# Side-chain changes in a nanobody against a HicA family toxin

The target is a bacterial type II toxin-antitoxin system HicA family toxin.

Target sequence: MFAELRKRVKKLGFRKVRQKGSHIRFVHPDGRKTTIPDHGSKDVPKGLLLKIIRYDLEMDISDFF

Starting nanobody, numbered sequentially along the chain: QVQLQESGGGLVQAGGSLRLSCAASGSTGGFNYMGWYRQAPGKEREQVAGITGDGSPNYADSVKGRFTISRDNDTVYLQMNSLKPEDTAVYYCAAIFRSPTNPRLLRIYWGQGTQVTVSS

Modelled complex:
Amino acid sequence: MFAELRKRVKKLGFRKVRQKGSHIRFVHPDGRKTTIPDHGSKDVPKGLLLKIIRYDLEMDISDFF
Amino acid sequence: QVQLQESGGGLVQAGGSLRLSCAASGSTGGFNYMGWYRQAPGKEREQVAGITGDGSPNYADSVKGRFTISRDNDTVYLQMNSLKPEDTAVYYCAAIFRSPTNPRLLRIYWGQGTQVTVSS
Repeated sequence: MFAELRKRVKKLGFRKVRQKGSHIRFVHPDGRKTTIPDHGSKDVPKGLLLKIIRYDLEMDISDFF
Repeated sequence: QVQLQESGGGLVQAGGSLRLSCAASGSTGGFNYMGWYRQAPGKEREQVAGITGDGSPNYADSVKGRFTISRDNDTVYLQMNSLKPEDTAVYYCAAIFRSPTNPRLLRIYWGQGTQVTVSS
């Protein structure tokens, strides 16, 4: 769910810096950035989830979960 | 394999000071980011302070002006001054390193935690 994804990135040290419409921008102090839709309990499409983890969070998928 | 050794926790009266340390070992390079998180009973883990590999510090609003993060190579220190009872929590060190087998990816390591208790 999008809400769980947002909670997870906050626990990884990302902080909300702005919101434009339904898109929330998160920034980690080390310079990593990601944008996550404010879609509440809707499921995150697998492709988007993998893109965020791999390219925005720069993490191996196994380390995220 | 990176291992984190935390120390410096304990019991202190409100207004007192503690210094936490976190030493990273088993890495072949410098860290990308190291920092401290804390978790009080019944609450979510929250970021407290961190420092990038190039020395840029950051702080949660609740600790700005009271806590100072610093580094010496792969050891990070958190100086906690003017402690309040609401600072009571288990403090966890976290370290982020580039993967040695895939440098485009990051690995995050967590310490076991150290208890900080601030009595009134």

All structures and binding outcomes described here are computed predictions, not measurements.

## Asn32Asp/Arg98Ala/Arg104Asp

The Asn32Asp/Arg98Ala/Arg104Asp mutant is predicted to bind more weakly than the starting design. These changes make CDR1 and CDR3 more negative, adding two carboxylates and removing two arginines. Neither design has a reliable pose, so contacts cannot explain the difference, and the starting design remains the running best.

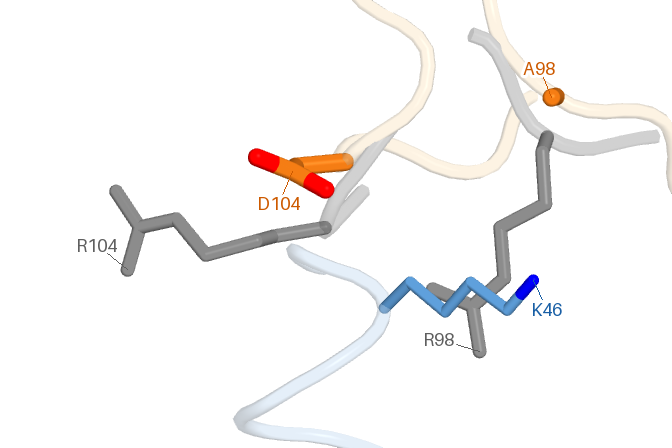
Arg104Asp and Arg98Ala near target Lys46, with the old binder laid onto the new pose; in all close-ups, old side chains are gray, new ones orange and target residues blue. Only one of the repeated predictions is pictured each time, with dashes for its possible hydrogen bonds; a bond that most other predictions lack is treated as absent in the text.

## Asn32Arg

Asn32Arg is predicted to improve binding. Where the asparagine design had no dependable placement, the CDR1 arginine forms salt bridges with target Asp30 and Glu58, rests against Asp30 and hydrogen-bonds to its backbone. Pairing with two carboxylates probably outweighs repulsion from the target's own nearby Arg32. This mutant becomes the running best.

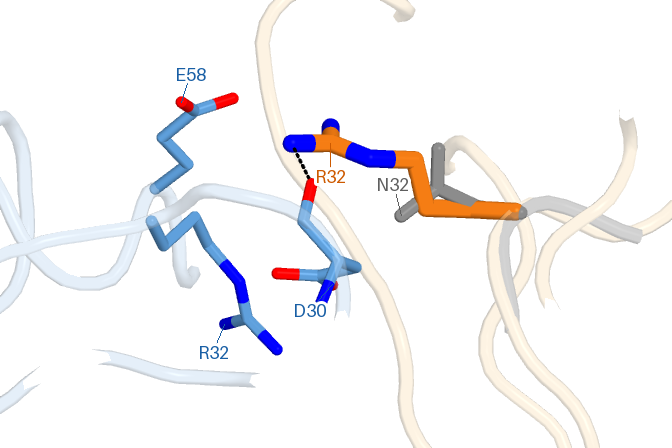
Asn32Arg with target Asp30, Arg32 and Glu58.

## Arg104Leu

Arg104Leu leaves predicted binding essentially unchanged. Arginine and leucine alike only graze target Glu58 from this CDR3 position, which suggests that the charge contributes little here. The running best keeps Arg104.

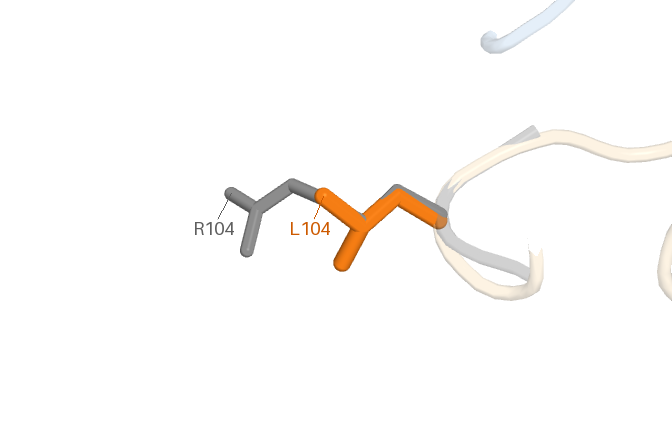
Arg104Leu, with no target residue close enough to be drawn.

## Arg32Tyr

With Arg32Tyr, the modelled interaction gets much weaker. The CDR1 arginine paired with target Asp30 and Glu58, whereas the tyrosine mutant cannot be placed with confidence. Tyrosine offers bulk and a hydroxyl but no positive charge, probably a poor match for two carboxylates. Arg32 stays in the binder.

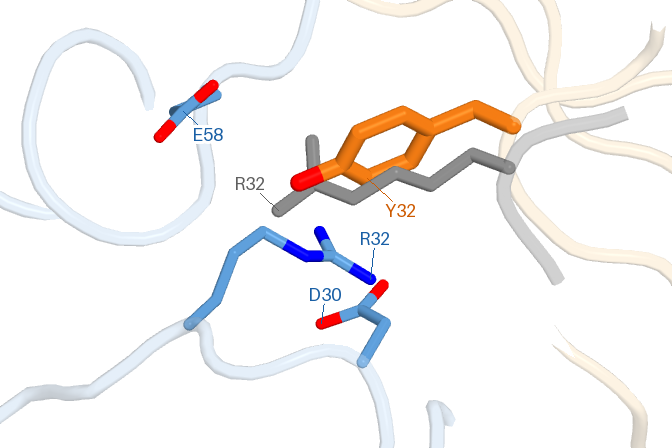
Arg32Tyr with target Asp30, Arg32 and Glu58.

## Tyr33Lys

Tyr33Lys brings a large predicted loss. The CDR1 tyrosine lay against target His28, Pro29 and Asp30, and with lysine no reliable pose remains. A flexible, charged chain presumably cannot replace the broad face of a ring, even with an aspartate nearby. The change is discarded.

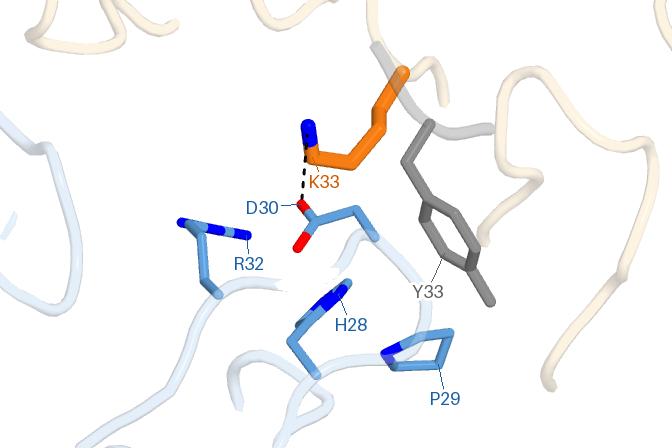
Tyr33Lys with target His28, Pro29, Asp30 and Arg32.

## Gly29Tyr/Gly30Ser/Arg32Asn

Gly29Tyr/Gly30Ser/Arg32Asn is expected to hurt binding. Neither CDR1 glycine made a lasting target contact, while binder Arg32 bridged target Asp30 and Glu58; the mutant's placement is uncertain. Losing those salt bridges is a plausible cause, though replacing two flexible glycines may also alter the loop. None of the changes is kept.

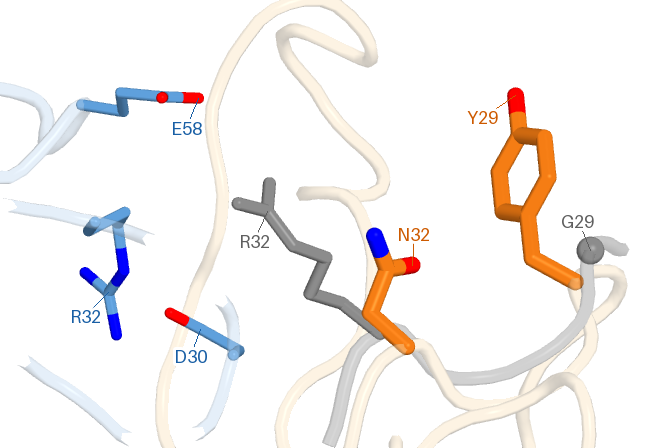
Arg32Asn and Gly29Tyr with target Asp30, Arg32 and Glu58.

## Pro57Thr

For Pro57Thr, predicted binding is about the same. This CDR2 position makes no consistent contact with the target as either residue. Binder Gln47 comes to rest against target Pro29, without evident benefit, and the running best retains Pro57.

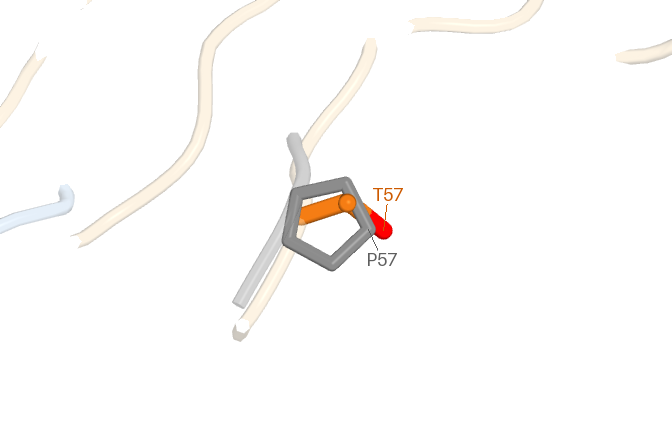
Pro57Thr, with no target residue near enough to be shown.

## Tyr33Leu/Asn58Phe/Arg107Met

Tyr33Leu/Asn58Phe/Arg107Met is predicted to impair binding severely. Each change alters a contact: binder Tyr33 covered target His28, Pro29 and Asp30, Asn58 in CDR2 touched target Pro29, and Arg107 in CDR3 formed a salt bridge with target Asp63. The mutant has no trustworthy pose and is set aside. Losing the ring or the charge could each matter, but their effects cannot be separated.

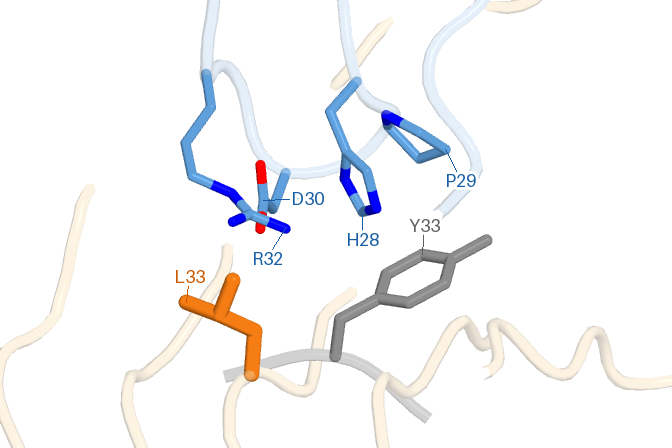
Tyr33Leu with target His28, Pro29, Asp30 and Arg32.

## Arg32Gly/Leu105Phe/Arg107Gln

Predicted binding is far weaker for Arg32Gly/Leu105Phe/Arg107Gln. The two binder arginines supplied salt bridges to target Asp30, Glu58 and Asp63, and Leu105 in CDR3 lay along target Glu58, Met59 and Asp60. No clear pose survives. Removing both charges is a likely cause, so the result says little about phenylalanine itself. The running best stands.

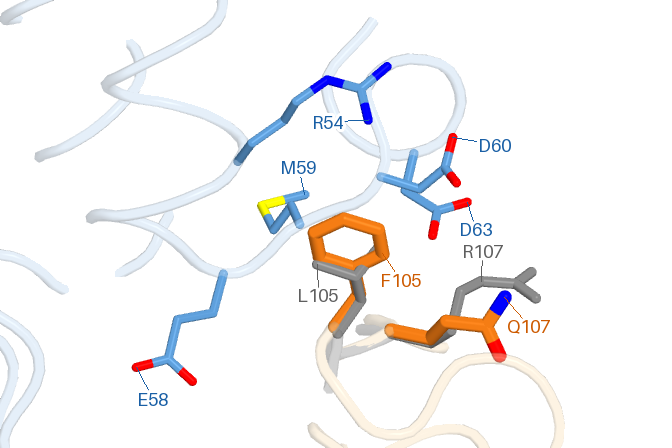
Leu105Phe and Arg107Gln with target Arg54, Glu58, Met59, Asp60 and Asp63.

## Leu105Tyr

Leu105Tyr gives a predicted gain. The tyrosine covers the same target loop as the leucine, Glu58 through Asp60, and its larger ring and polar tip may better suit a surface that mixes methionine with acids.

Contacts also shift elsewhere. Binder Tyr37 hydrogen-bonds to the backbone of target Gly13, and binder Gln47 and Ile108 meet target Pro29 and Leu12 respectively, while binder Asn58 loses its packing against Pro29. Part of the gain may therefore be indirect. Tyr105 joins Arg32 in the running best.

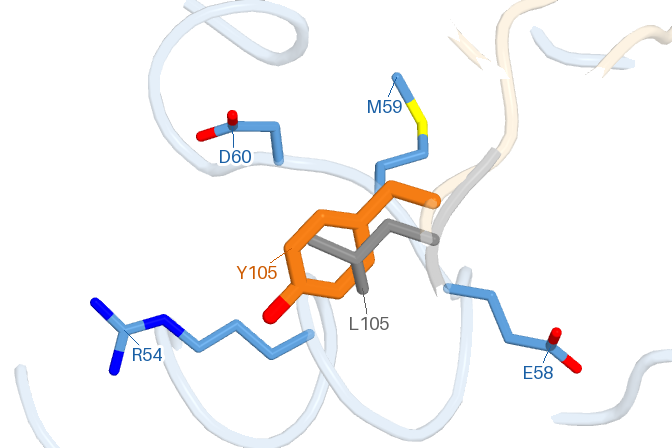
Leu105Tyr with target Arg54, Glu58, Met59 and Asp60.

## Arg32Val

Arg32Val weakens the modelled interaction. The short, nonpolar valine only brushes target Asp30, giving up the arginine's two salt bridges and backbone hydrogen bond. Binder Tyr37 and Gln47 also lose their contacts with target Gly13 and Pro29. Binder Arg98 now pairs with target Glu58, but apparently does not compensate, and valine is not adopted.

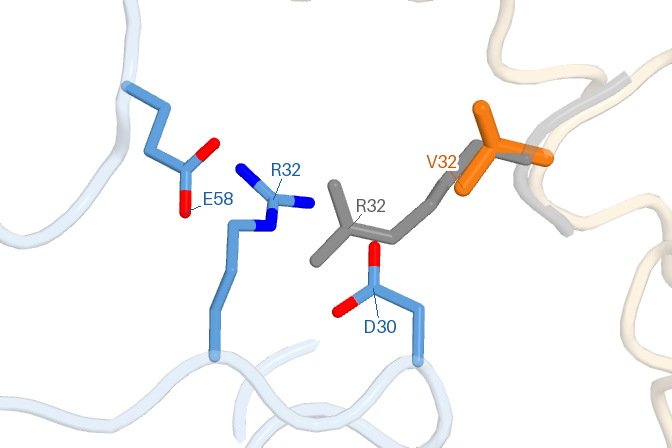
Arg32Val with target Asp30, Arg32 and Glu58.

## Tyr105His

Tyr105His is predicted to impair binding. Histidine still lies along target Glu58, Met59 and Asp60, and adds a hydrogen bond to the Asp60 backbone, but binder Arg32 loses its bond to the backbone of target Asp30. The smaller, more polar ring may cover the loop less well, and a new hydrogen bond need not mean a net gain. Tyr105 is retained.

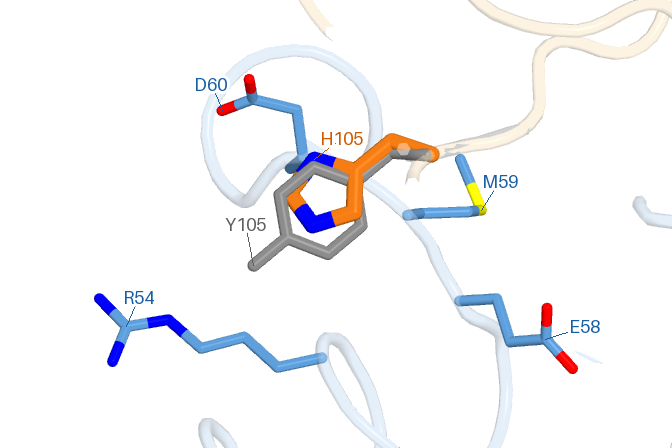
Tyr105His with target Arg54, Glu58, Met59 and Asp60.

## Asn58Tyr/Ile96Leu/Asn102Val

Asn58Tyr/Ile96Leu/Asn102Val makes no appreciable difference to predicted binding. In CDR2, Tyr58 leans on target Arg15 and Pro29, where asparagine only grazed Pro29. In CDR3, Leu96 gives up isoleucine's contact with target His28 and merely skims target Asp30 and Arg32, while Val102 loses a marginal contact with target Asp60.

Binder Gln47 trades its contact with target Pro29 for a hydrogen bond to the Gly13 backbone, and binder Arg98 pairs with target Glu58. Gains and losses may cancel, and the running best is unchanged.

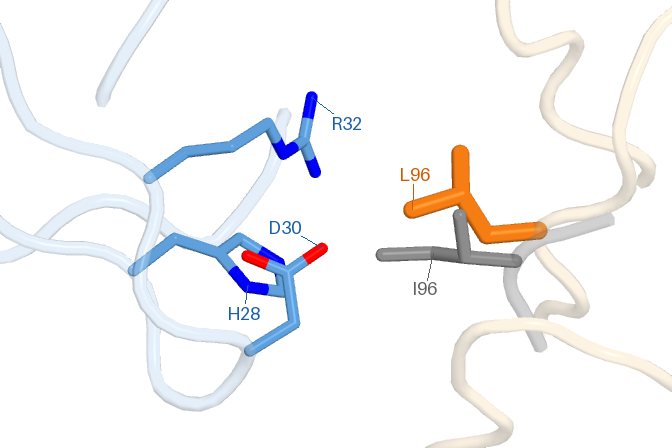
Ile96Leu with target His28, Asp30 and Arg32.

## Tyr105Pro

With Tyr105Pro, predicted binding is much weaker. The tyrosine's contacts with target Glu58, Met59 and Asp60 give way to an uncertain pose. Proline removes the aromatic surface and restricts the backbone, either of which could unsettle this part of CDR3. It is not carried forward.

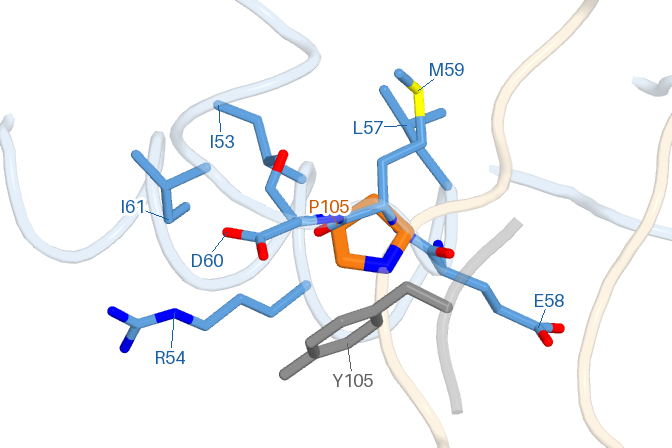
Tyr105Pro laid onto the earlier design's pose, with target Ile53, Arg54 and Leu57 through Ile61.

## Ile96Tyr/Ser99Arg/Ile108Leu

The modelled interaction gets stronger with Ile96Tyr/Ser99Arg/Ile108Leu, all in CDR3. Tyr96 keeps isoleucine's contact with target His28, extends to target Arg32 and hydrogen-bonds to the backbone of target Leu12. Arg99 replaces a serine that had no regular contact, forming salt bridges with target Asp60 and Asp63 and lying against the latter. Leu108 meets target Leu12, as isoleucine did.

Binder Asn58 settles back against target Pro29, while binder Tyr37 and Gln47 lose their contacts with target Gly13 and Pro29. The longer reach of tyrosine and the added charge are both plausible contributors, but neither is tested alone. All three changes enter the running best.

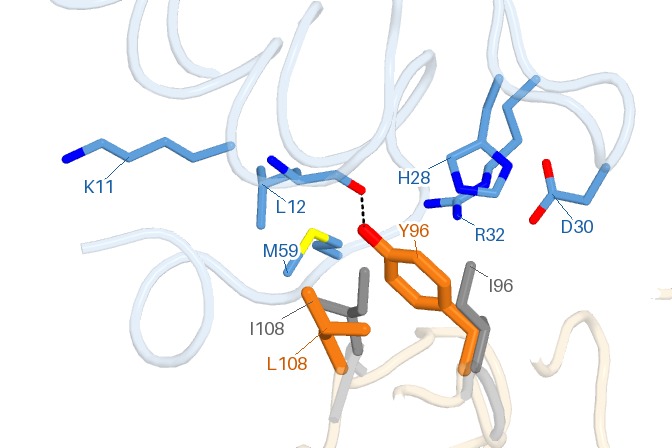
Ile96Tyr and Ile108Leu with target Lys11, Leu12, His28, Asp30, Arg32 and Met59.

## Tyr33Thr/Tyr105His/Leu106Arg

A large predicted loss follows Tyr33Thr/Tyr105His/Leu106Arg. Binder Tyr33 covered target His28 through Asp30, and Tyr105 spanned target Arg54 and Glu58 through Asp60. Leu106 in CDR3 rested on target Arg32 and shared a backbone-to-backbone hydrogen bond with target Glu58.

The mutant cannot be reliably positioned and is dropped. Histidine at 105 was already predicted to hurt on its own; losing the ring at 33 and placing a positive charge beside target Arg32 may add to that.

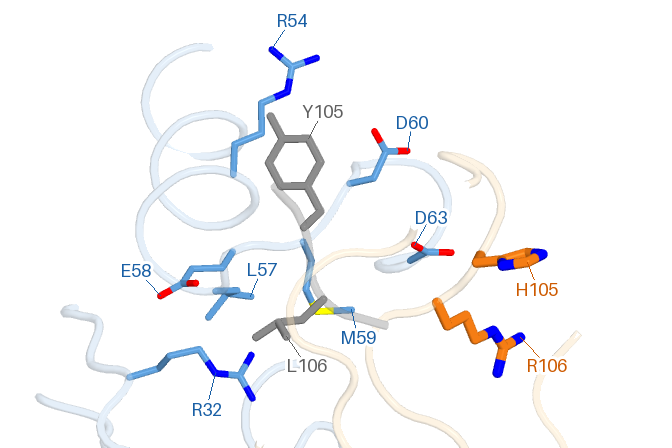
Leu106Arg and Tyr105His laid onto the earlier design's pose, with target Arg32, Arg54, Leu57 through Asp60, and Asp63.

## Tyr33Phe

Tyr33Phe is predicted to be roughly neutral for binding. Phenylalanine preserves the contacts with target His28, Pro29 and Asp30, suggesting that the ring matters here and the hydroxyl is dispensable. The running best keeps Tyr33.

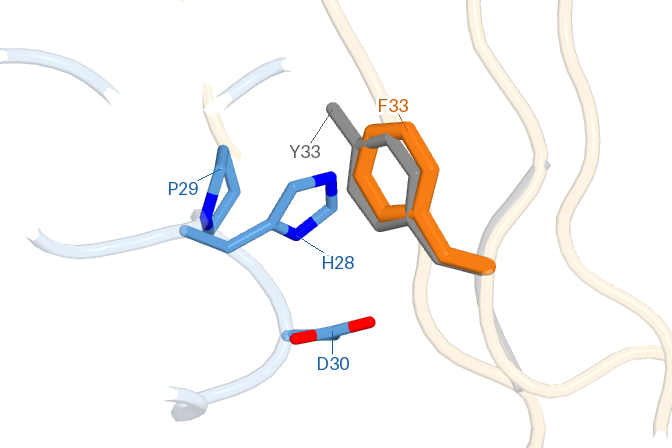
Tyr33Phe with target His28, Pro29 and Asp30.

## The resulting design

The best design overall carries Asn32Arg/Ile96Tyr/Ser99Arg/Leu105Tyr/Ile108Leu. Its predicted binding is far stronger than that of the starting nanobody, although the modelled interface is only moderately certain.

Final sequence: QVQLQESGGGLVQAGGSLRLSCAASGSTGGFRYMGWYRQAPGKEREQVAGITGDGSPNYADSVKGRFTISRDNDTVYLQMNSLKPEDTAVYYCAAYFRRPTNPRYLRLYWGQGTQVTVSS

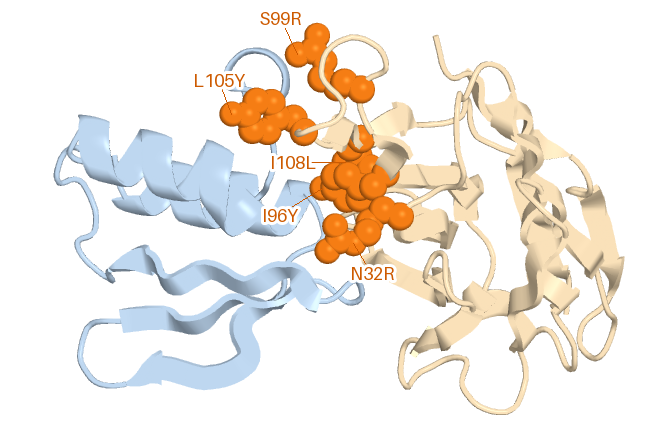
The whole final complex, with the target pale blue, the binder pale orange and side chains that differ from the start as orange spheres.

## What the target wants from a binder

The predictions favor positive charge facing the target's acidic residues. The clearest case is arginine at binder position 32, which bridges target Asp30 and Glu58. In CDR3, Arg98 pairs with target Glu58, Arg99 with Asp60 and Asp63, and Arg107 with Asp63, although none of these three is tested alone.

They also favor aromatic surface: tyrosine or phenylalanine at binder position 33 against target His28 through Asp30, and tyrosine at 105 against target Arg54 and Glu58 through Asp60. Tyr96, reaching target Leu12, His28 and Arg32, is supported only as part of a combination. Binder Leu106 and Leu108 supply nonpolar contact with target Arg32 and Leu12, and binder Thr52 and Asn58 touch target Asp30 and Pro29.

Binder positions 57 and 104 appear tolerant of the changes tried. The predictions argue against removing the charge at 32, replacing the ring at 33 with a nonaromatic side chain, and putting histidine or proline at 105.